The target is ribosome-binding factor A from Mycoplasmatota: MSKIKTLRLEATIHKLLSQAISTEINNSLIKTSVITAIKLSDDKSVAKIYIDCLIPNNIAKTLQAYKDATGVFRHVLSKHLTIRRIPQLVFYYDDSISKGAKIDQILAEIKQEKKENHE

The starting binder is a nanobody (VHH): QVQLQESGGGSVQAGGSLTLSCAASGYGFNIFVMGWFRQAPGKENEGVAAIYLNGDATTYADSVKGRFTISRDNAKDTVYLRMNSLKPEDTAIYYCASHVWPIDSPRIDYYWGQGTQVTVSS

Co-folded model of the target and the binder:
Amino acid sequence: MSKIKTLRLEATIHKLLSQAISTEINNSLIKTSVITAIKLSDDKSVAKIYIDCLIPNNIAKTLQAYKDATGVFRHVLSKHLTIRRIPQLVFYYDDSISKGAKIDQILAEIKQEKKENHE
Amino acid sequence: QVQLQESGGGSVQAGGSLTLSCAASGYGFNIFVMGWFRQAPGKENEGVAAIYLNGDATTYADSVKGRFTISRDNAKDTVYLRMNSLKPEDTAIYYCASHVWPIDSPRIDYYWGQGTQVTVSS
Repeated sequence: MSKIKTLRLEATIHKLLSQAISTEINNSLIKTSVITAIKLSDDKSVAKIYIDCLIPNNIAKTLQAYKDATGVFRHVLSKHLTIRRIPQLVFYYDDSISKGAKIDQILAEIKQEKKENHE
Repeated sequence: QVQLQESGGGSVQAGGSLTLSCAASGYGFNIFVMGWFRQAPGKENEGVAAIYLNGDATTYADSVKGRFTISRDNAKDTVYLRMNSLKPEDTAIYYCASHVWPIDSPRIDYYWGQGTQVTVSS
């Protein structure tokens, strides 16, 4: 029950922030990136925001751009969420696709299927 | 669930052109970005081009800027990669990839197609 409510809040935050990138952000580093996941801390005081780019870019500059835009993001959340406190936003880079981890993931899935089929 | 279907690969002489397409189908999701990766023999895969939600933002690898153009149709369910001035080093398997958001999920997923071969002869 509590876990389901947390997952729905995380999904709502993901939606609101992704919409804000589309409509309220002019920074090209942010607009050519995507939020891959939102994870709230247990007390919901912190939201971990994972970022990826399909085409690799300057990671440090991209993360700094998100950090500089925190005010815009928190404003959007405060307007649409009914929670007492907007969580602190902390940004992380998840480069799974940008480093080609998608191909590595495909290969790992193929290897796992071969093991299961031969057993 | 999302399915991605590539088409348009083939063989062409250096300096020639090809257009790849990728059609997305399925339900229960929103698409954030669609794009292309490629993998040449003996090399790591490389992001080639991406187009983001609403069709306004595009990105390209430096190696293809000015030669490749990514675009999408009005319905956002098909993207195209127009490849001009092809070089032998563009020879690779090209994979369509997408970041999608399953409805009411705190995480996006990503999907890829089976790949389409592009071969550029000297």

The site spans strands, helices and loops of the target. Binder Val33, Phe37, Ala50 and His99 gather around Leu54 in a target loop, while CDR2 lies against target Ser22, Thr32 and Ser33. CDR3 runs along the strand bearing target Val34 and Thr36 and reaches the helix bearing Ile97 and Lys102.

Residues are numbered sequentially along each chain, not by an antibody scheme, and every swap is in the binder. All structures and changes in binding come from computed assessments of predicted interfaces, not from measurement. Each mutant is compared with the baseline, the best design up to that point.

## Mutant 1: F32Y/Y52L

F32Y/Y52L is predicted to leave binding about unchanged. In CDR1, Phe32 rests against target His14 and Ser18, whereas Tyr32 finds no lasting partner. In CDR2, Tyr52 hydrogen-bonds to the backbone of target Thr32 and Leu54; leucine lacks the hydroxyl and meets target Lys31 instead. The binder shifts, and its Thr59 gains a hydrogen bond to target Thr32, which may offset the losses. Neither swap is kept.

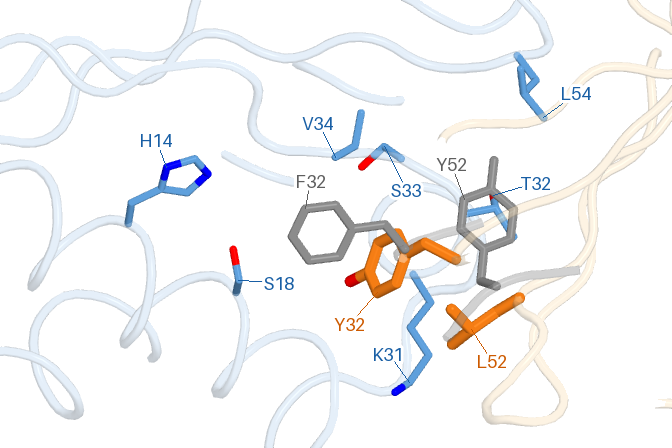
Y52L and F32Y are shown with old side chains in gray, new ones in orange, and target residues, including His14, Lys31 and Thr32, in blue. Dashes in these pictures mark polar contacts in a single prediction; a bond that most other predictions lack is treated as absent in the text.

## Mutant 2: N54F/D104S/Y111F

The N54F/D104S/Y111F mutant is predicted to bind more weakly. Asn54 in CDR2 hydrogen-bonds to target Ser22, which a phenylalanine side chain cannot do, while Asp104 and Tyr111 in CDR3 only graze the target. Losing that bond is a plausible cause, but the mutant cannot be placed reliably, so its contacts are unknown. The baseline stands.

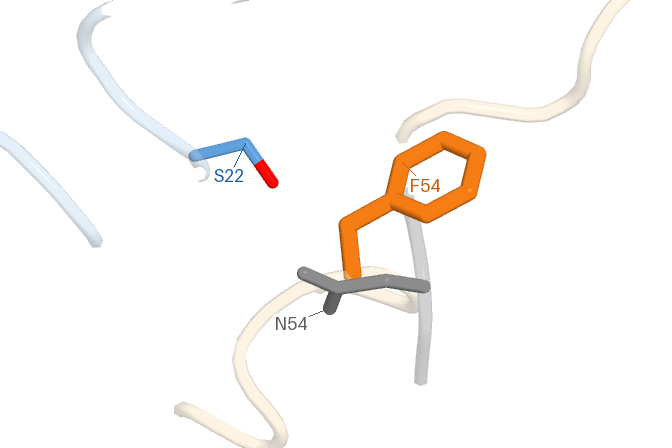
N54F is shown with target Ser22.

## Mutant 3: Y52I/T59D

For Y52I/T59D, the predicted effect is negative. These CDR2 swaps remove the tyrosine that bonds to the target backbone and put a charge where binder Thr59 lies against target Thr32 and Ile55. Either could be costly, but the modelled arrangement is too uncertain to tell, and both are dropped.

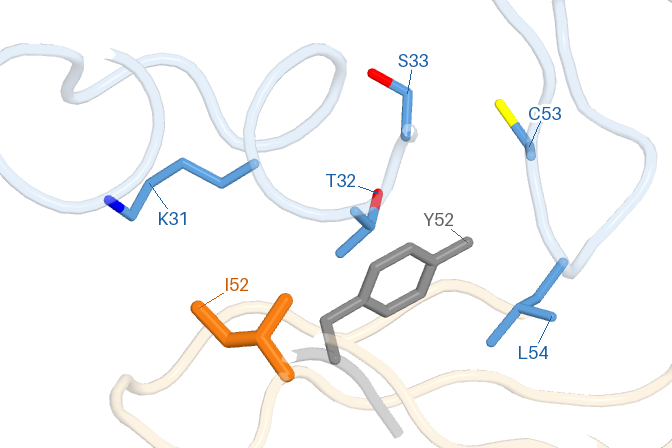
Y52I is shown with target Lys31, Thr32, Ser33 and Leu54.

## Mutant 4: Y110W/Y111H

Y110W/Y111H has an essentially neutral predicted effect. In CDR3, Tyr110 contacts target Ile97 and Lys102, and its backbone hydrogen-bonds to the latter. Tryptophan keeps Ile97 but exchanges Lys102 for target Leu54 and Ser98. Binder Trp112 also loses Lys102, and His111 makes no consistent contact. Gains and losses appear to cancel, leaving the starting design as the baseline.

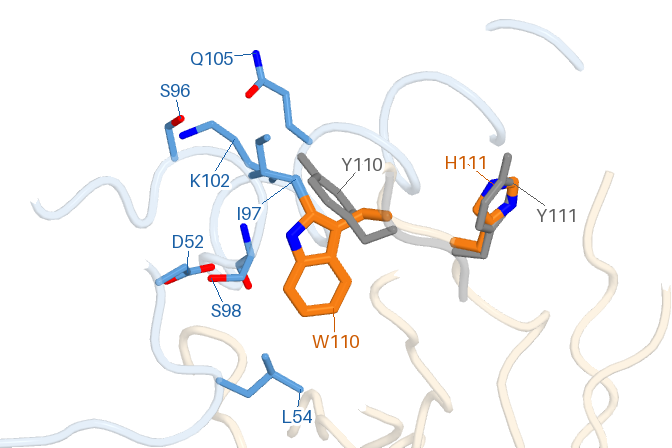
Y110W and Y111H are shown with target Leu54, Ile97, Ser98 and Lys102.

## Mutant 5: Y110F

Y110F is predicted to strengthen binding. Like tryptophan, phenylalanine gives up target Lys102 and sits among Leu54, Ile97 and Ser98, but it also reaches target Ala101. Elsewhere, binder Trp112 gains Ala101, binder Ala57 meets target Lys31, and the backbone of binder Asn54 bonds to target Ser22. The swap removes only a hydroxyl, suggesting that a plain aromatic ring better suits this largely nonpolar patch. Y110F enters the baseline.

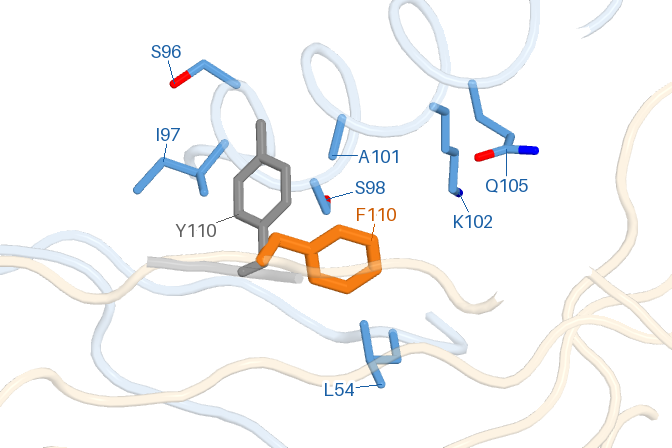
Y110F is shown with target Leu54, Ile97, Ser98, Ala101 and Lys102.

## Mutant 6: Y52S/P102D

With Y52S/P102D, the nanobody is predicted to bind more tightly. Binder Ser52 touches target Lys31 in place of the tyrosine's contacts with Thr32 and Ser33. Binder Val33 and Ala50 now reach Thr32, and binder Asp56 forms a salt bridge with Lys31, although backbone hydrogen bonds to target Ser22 and Thr36 disappear. The smaller residue may let its neighbours settle closer. Position 102 in CDR3 has no stable contact before or after, but its contribution cannot be separated. Both swaps carry forward.

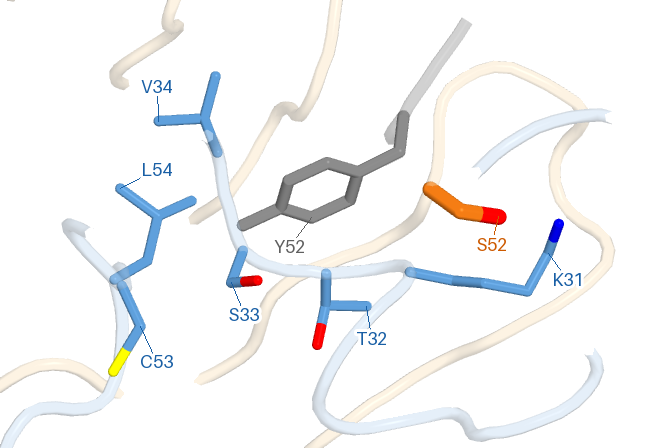
Y52S is shown with target Lys31, Thr32 and Ser33.

## Mutant 7: F32L/I108V

The predicted effect of F32L/I108V is positive. In the baseline, binder Phe32 and Ile108 both lean on target Val34. Leu32 retains that contact, the shorter Val108 rests on target Thr36 instead, and binder Val33 gains Val34. Trimming two hydrophobic side chains may improve the fit along the strand, though neither is tested alone. The pair joins the baseline.

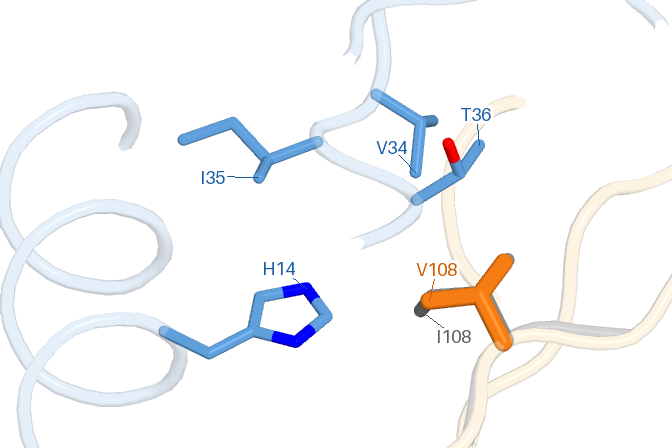
I108V is shown with target Val34, Ile35 and Thr36.

## Mutant 8: V33K/F110Y

V33K/F110Y is predicted to weaken binding greatly. Val33 in CDR1 nestles against target Thr32, Val34 and Leu54; lysine replaces this packing with hydrogen bonds to the backbone of target Lys31 and Ser33. Binder Tyr110 leaves target Leu54 and Ile97 to bond with target Asp52, which loses its hydrogen bond to binder His99. The new polar contacts apparently fail to repay these losses, and both swaps are discarded.

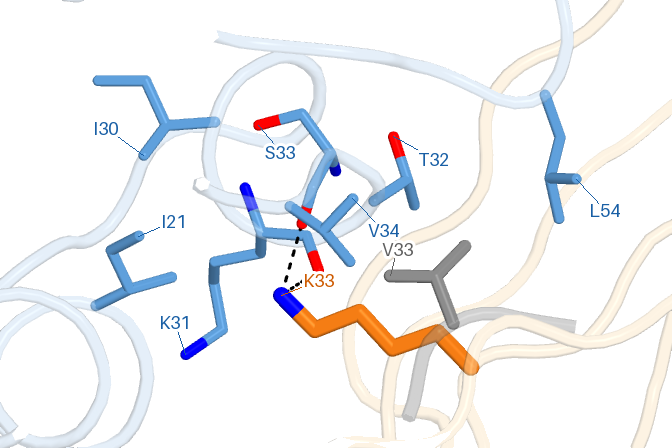
V33K is shown with target Lys31, Thr32, Ser33, Val34 and Leu54.

## Mutant 9: I31L/L53E/D109E

The I31L/L53E/D109E mutant is predicted to bind more tightly. Binder position 31 still has no persistent contact, position 53 only brushes target Ser22 as before, and Glu109 just reaches target Ile97. Binder Trp101 even loses its packing against target His14 and Lys15. The contacts do not explain the gain. All three swaps pass into the baseline.

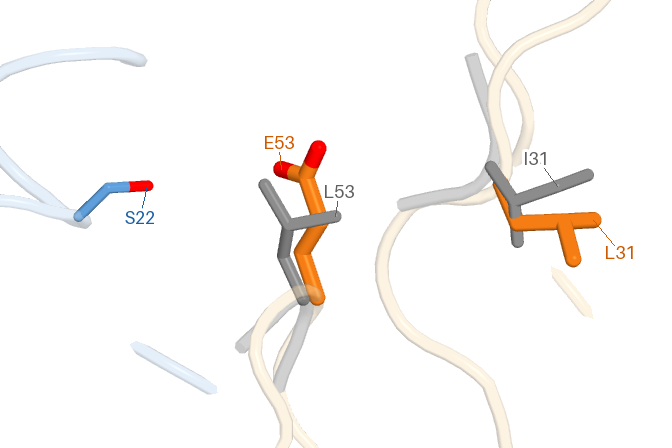
L53E and I31L are shown with target Ser22.

## Mutant 10: G35A/D56V

G35A/D56V has a strongly negative predicted effect. Ala35 in CDR1 presses on target Leu54, which glycine hardly reaches, and binder Ala50 gains target Ile55. In CDR2, however, Val56 has no regular partner, and the salt bridge to target Lys31 is gone. The lost charge pair is a likely cause, although crowding by the added methyl group cannot be excluded. The baseline is unchanged.

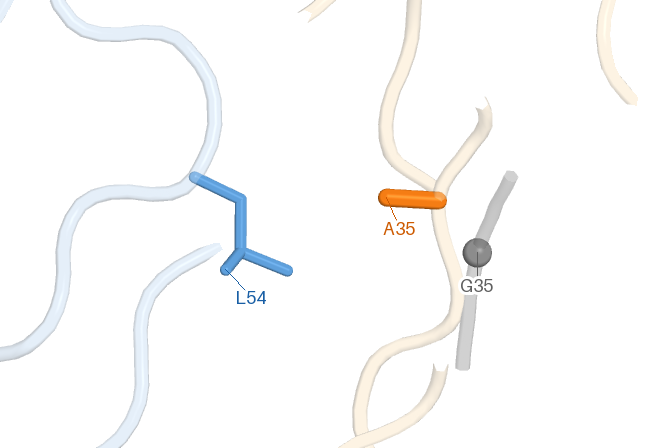
G35A is shown with target Leu54.

## Mutant 11: N54Y/V108D/F110Y

With N54Y/V108D/F110Y, the design is predicted to bind far more weakly. Binder position 54 stays marginal beside target Ser22. Asp108 gives up the valine's hold on target Val34 and Thr36 and merely skims His14, as might be expected of a charge that is costly to bury. Binder Tyr110 moves from the target helix to Val34 and Leu54, and binder His99 loses target Asp52 entirely. The blame cannot be divided among the swaps, and none is kept.

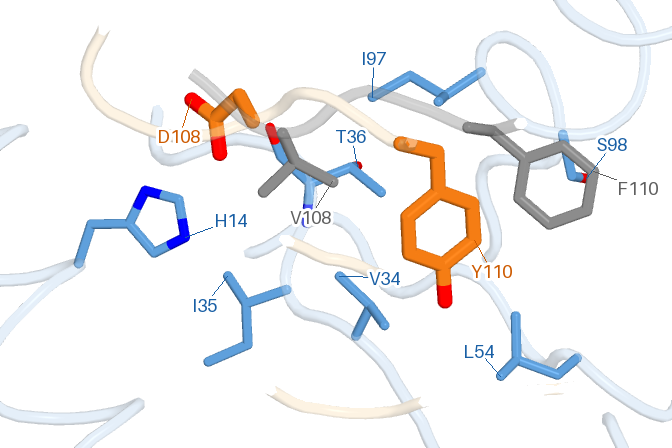
F110Y and V108D are shown with target His14, Val34, Thr36, Leu54 and Ile97.

## Mutant 12: H99L

H99L is predicted to weaken binding sharply. His99 in CDR3 lies against target Val34 and Asp52 and hydrogen-bonds to the aspartate. Leucine preserves only the Val34 contact. The nanobody also moves, separating its Val33 from target Val34 and its Thr59 from target Ser28 and Leu29. This single swap suggests that nonpolar packing is not enough here and that Asp52 needs a polar partner. Histidine stays.

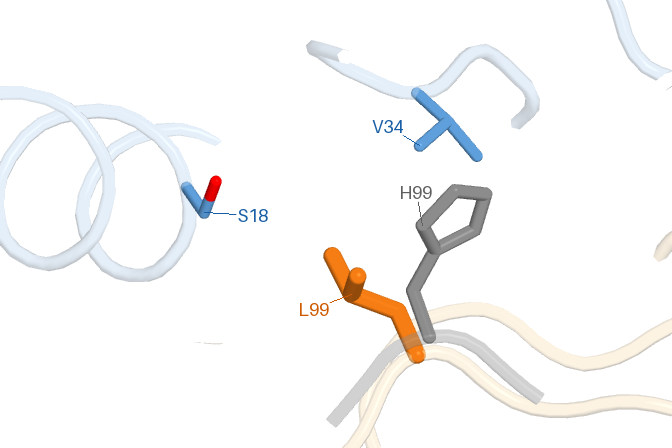
H99L is shown with target Ser18 and Val34, the old binder superimposed on the new pose.

## Mutant 13: V108T/F110L

The predicted effect of V108T/F110L is negative. Binder Thr108, similar in shape to valine, keeps target Val34 and Thr36 and adds hydrogen bonds to the backbone of Ile35 and Thr36. Binder Leu110 holds target Ile97 but loses Ser98 and Ala101, and the pose changes. Reduced coverage of the helix may outweigh the new bonds, though threonine's own effect is unresolved. Neither swap is adopted.

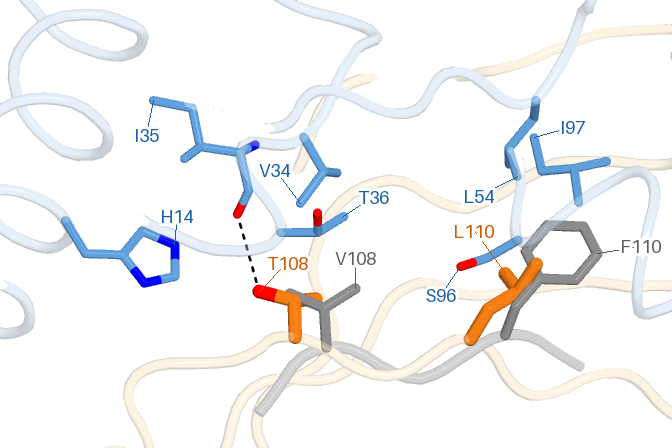
V108T and F110L are shown with target Val34, Ile35, Thr36 and Ile97.

## Mutant 14: F110D

The F110D mutant is predicted to bind much more weakly. The ring's contacts with target Ile97, Ser98 and Ala101 vanish, and the new carboxylate sits near the negative charge of target Asp52. The binder repositions, and its Trp112 loses target Lys102. Lost packing and charge repulsion probably act together, and the baseline keeps phenylalanine.

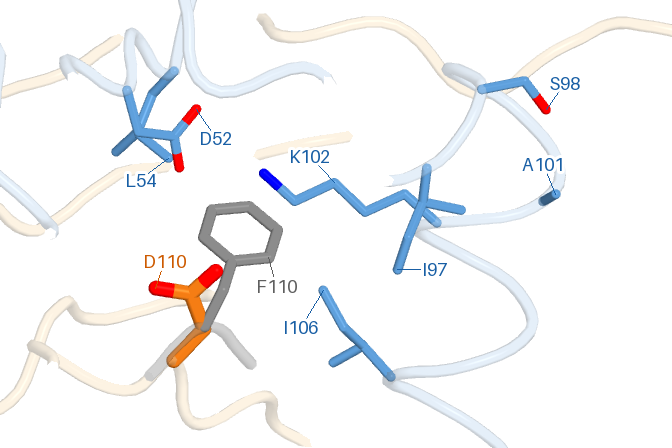
F110D is shown with target Asp52, Ile97, Ser98 and Ala101.

## Mutant 15: T58Q/H99R/F110Y

For T58Q/H99R/F110Y, the predicted effect is large and negative. Position 58 in CDR2 stays at the fringe of target Ser28 and Thr32. Binder Arg99 keeps target Val34 but, despite its positive charge, does not take over the histidine's bond to Asp52, so geometry may matter more than charge. Binder Tyr110 retains target Ile97 and trades Ser98 and Ala101 for Leu54. Either CDR3 swap could account for the decline, and all three are dropped.

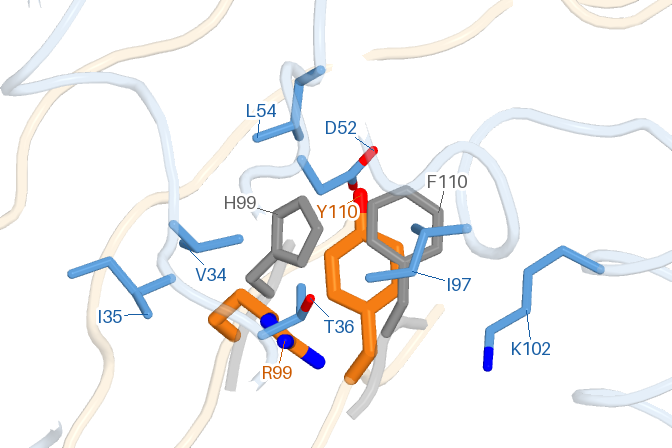
H99R and F110Y are shown with target Val34, Asp52, Leu54 and Ile97.

## The resulting design

The best design overall is mutant 9: QVQLQESGGGSVQAGGSLTLSCAASGYGFNLLVMGWFRQAPGKENEGVAAISENGDATTYADSVKGRFTISRDNAKDTVYLRMNSLKPEDTAIYYCASHVWDIDSPRVEFYWGQGTQVTVSS

It carries I31L/F32L/Y52S/L53E/P102D/I108V/D109E/Y110F and is predicted to bind far more tightly than the starting nanobody, with a confidently modelled interface.

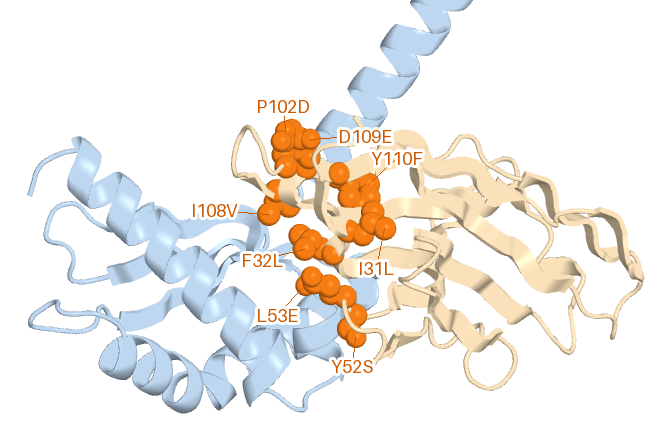
The whole final complex is shown with the target in pale blue, the binder in pale orange, and side chains that differ from the start as orange spheres.

## What the target wants

The predictions favor a hydrophobic centre, with binder Val33, Phe37 and Ala50 around target Leu54, and a compact, uncharged residue such as Val108 against target Val34 and Thr36. Single swaps give the clearest evidence at two CDR3 positions. Phenylalanine at 110 covers target Ile97, Ser98 and Ala101 and outperforms both tyrosine and aspartate. Histidine at 99 combines packing on target Val34 with a hydrogen bond to Asp52, which leucine cannot supply. Framework Trp112 extends the interface to target Lys102 and Gln105.

In CDR2, the favored arrangement has a small Ser52 and an acidic Asp56 at target Lys31, with binder Ala57 alongside and Thr59 hydrogen-bonded to target Thr32. These preferences rest on combined swaps and modelled contacts, so they are less certain.

The predictions argue against replacing binder His99 or putting a hydroxyl or negative charge at 110 and, more tentatively, against charges at binder positions 33 and 108 or removing Asp56. Extra hydrogen bonds appear to be a poor exchange when they come with lost packing at the hydrophobic centre or along the target helix.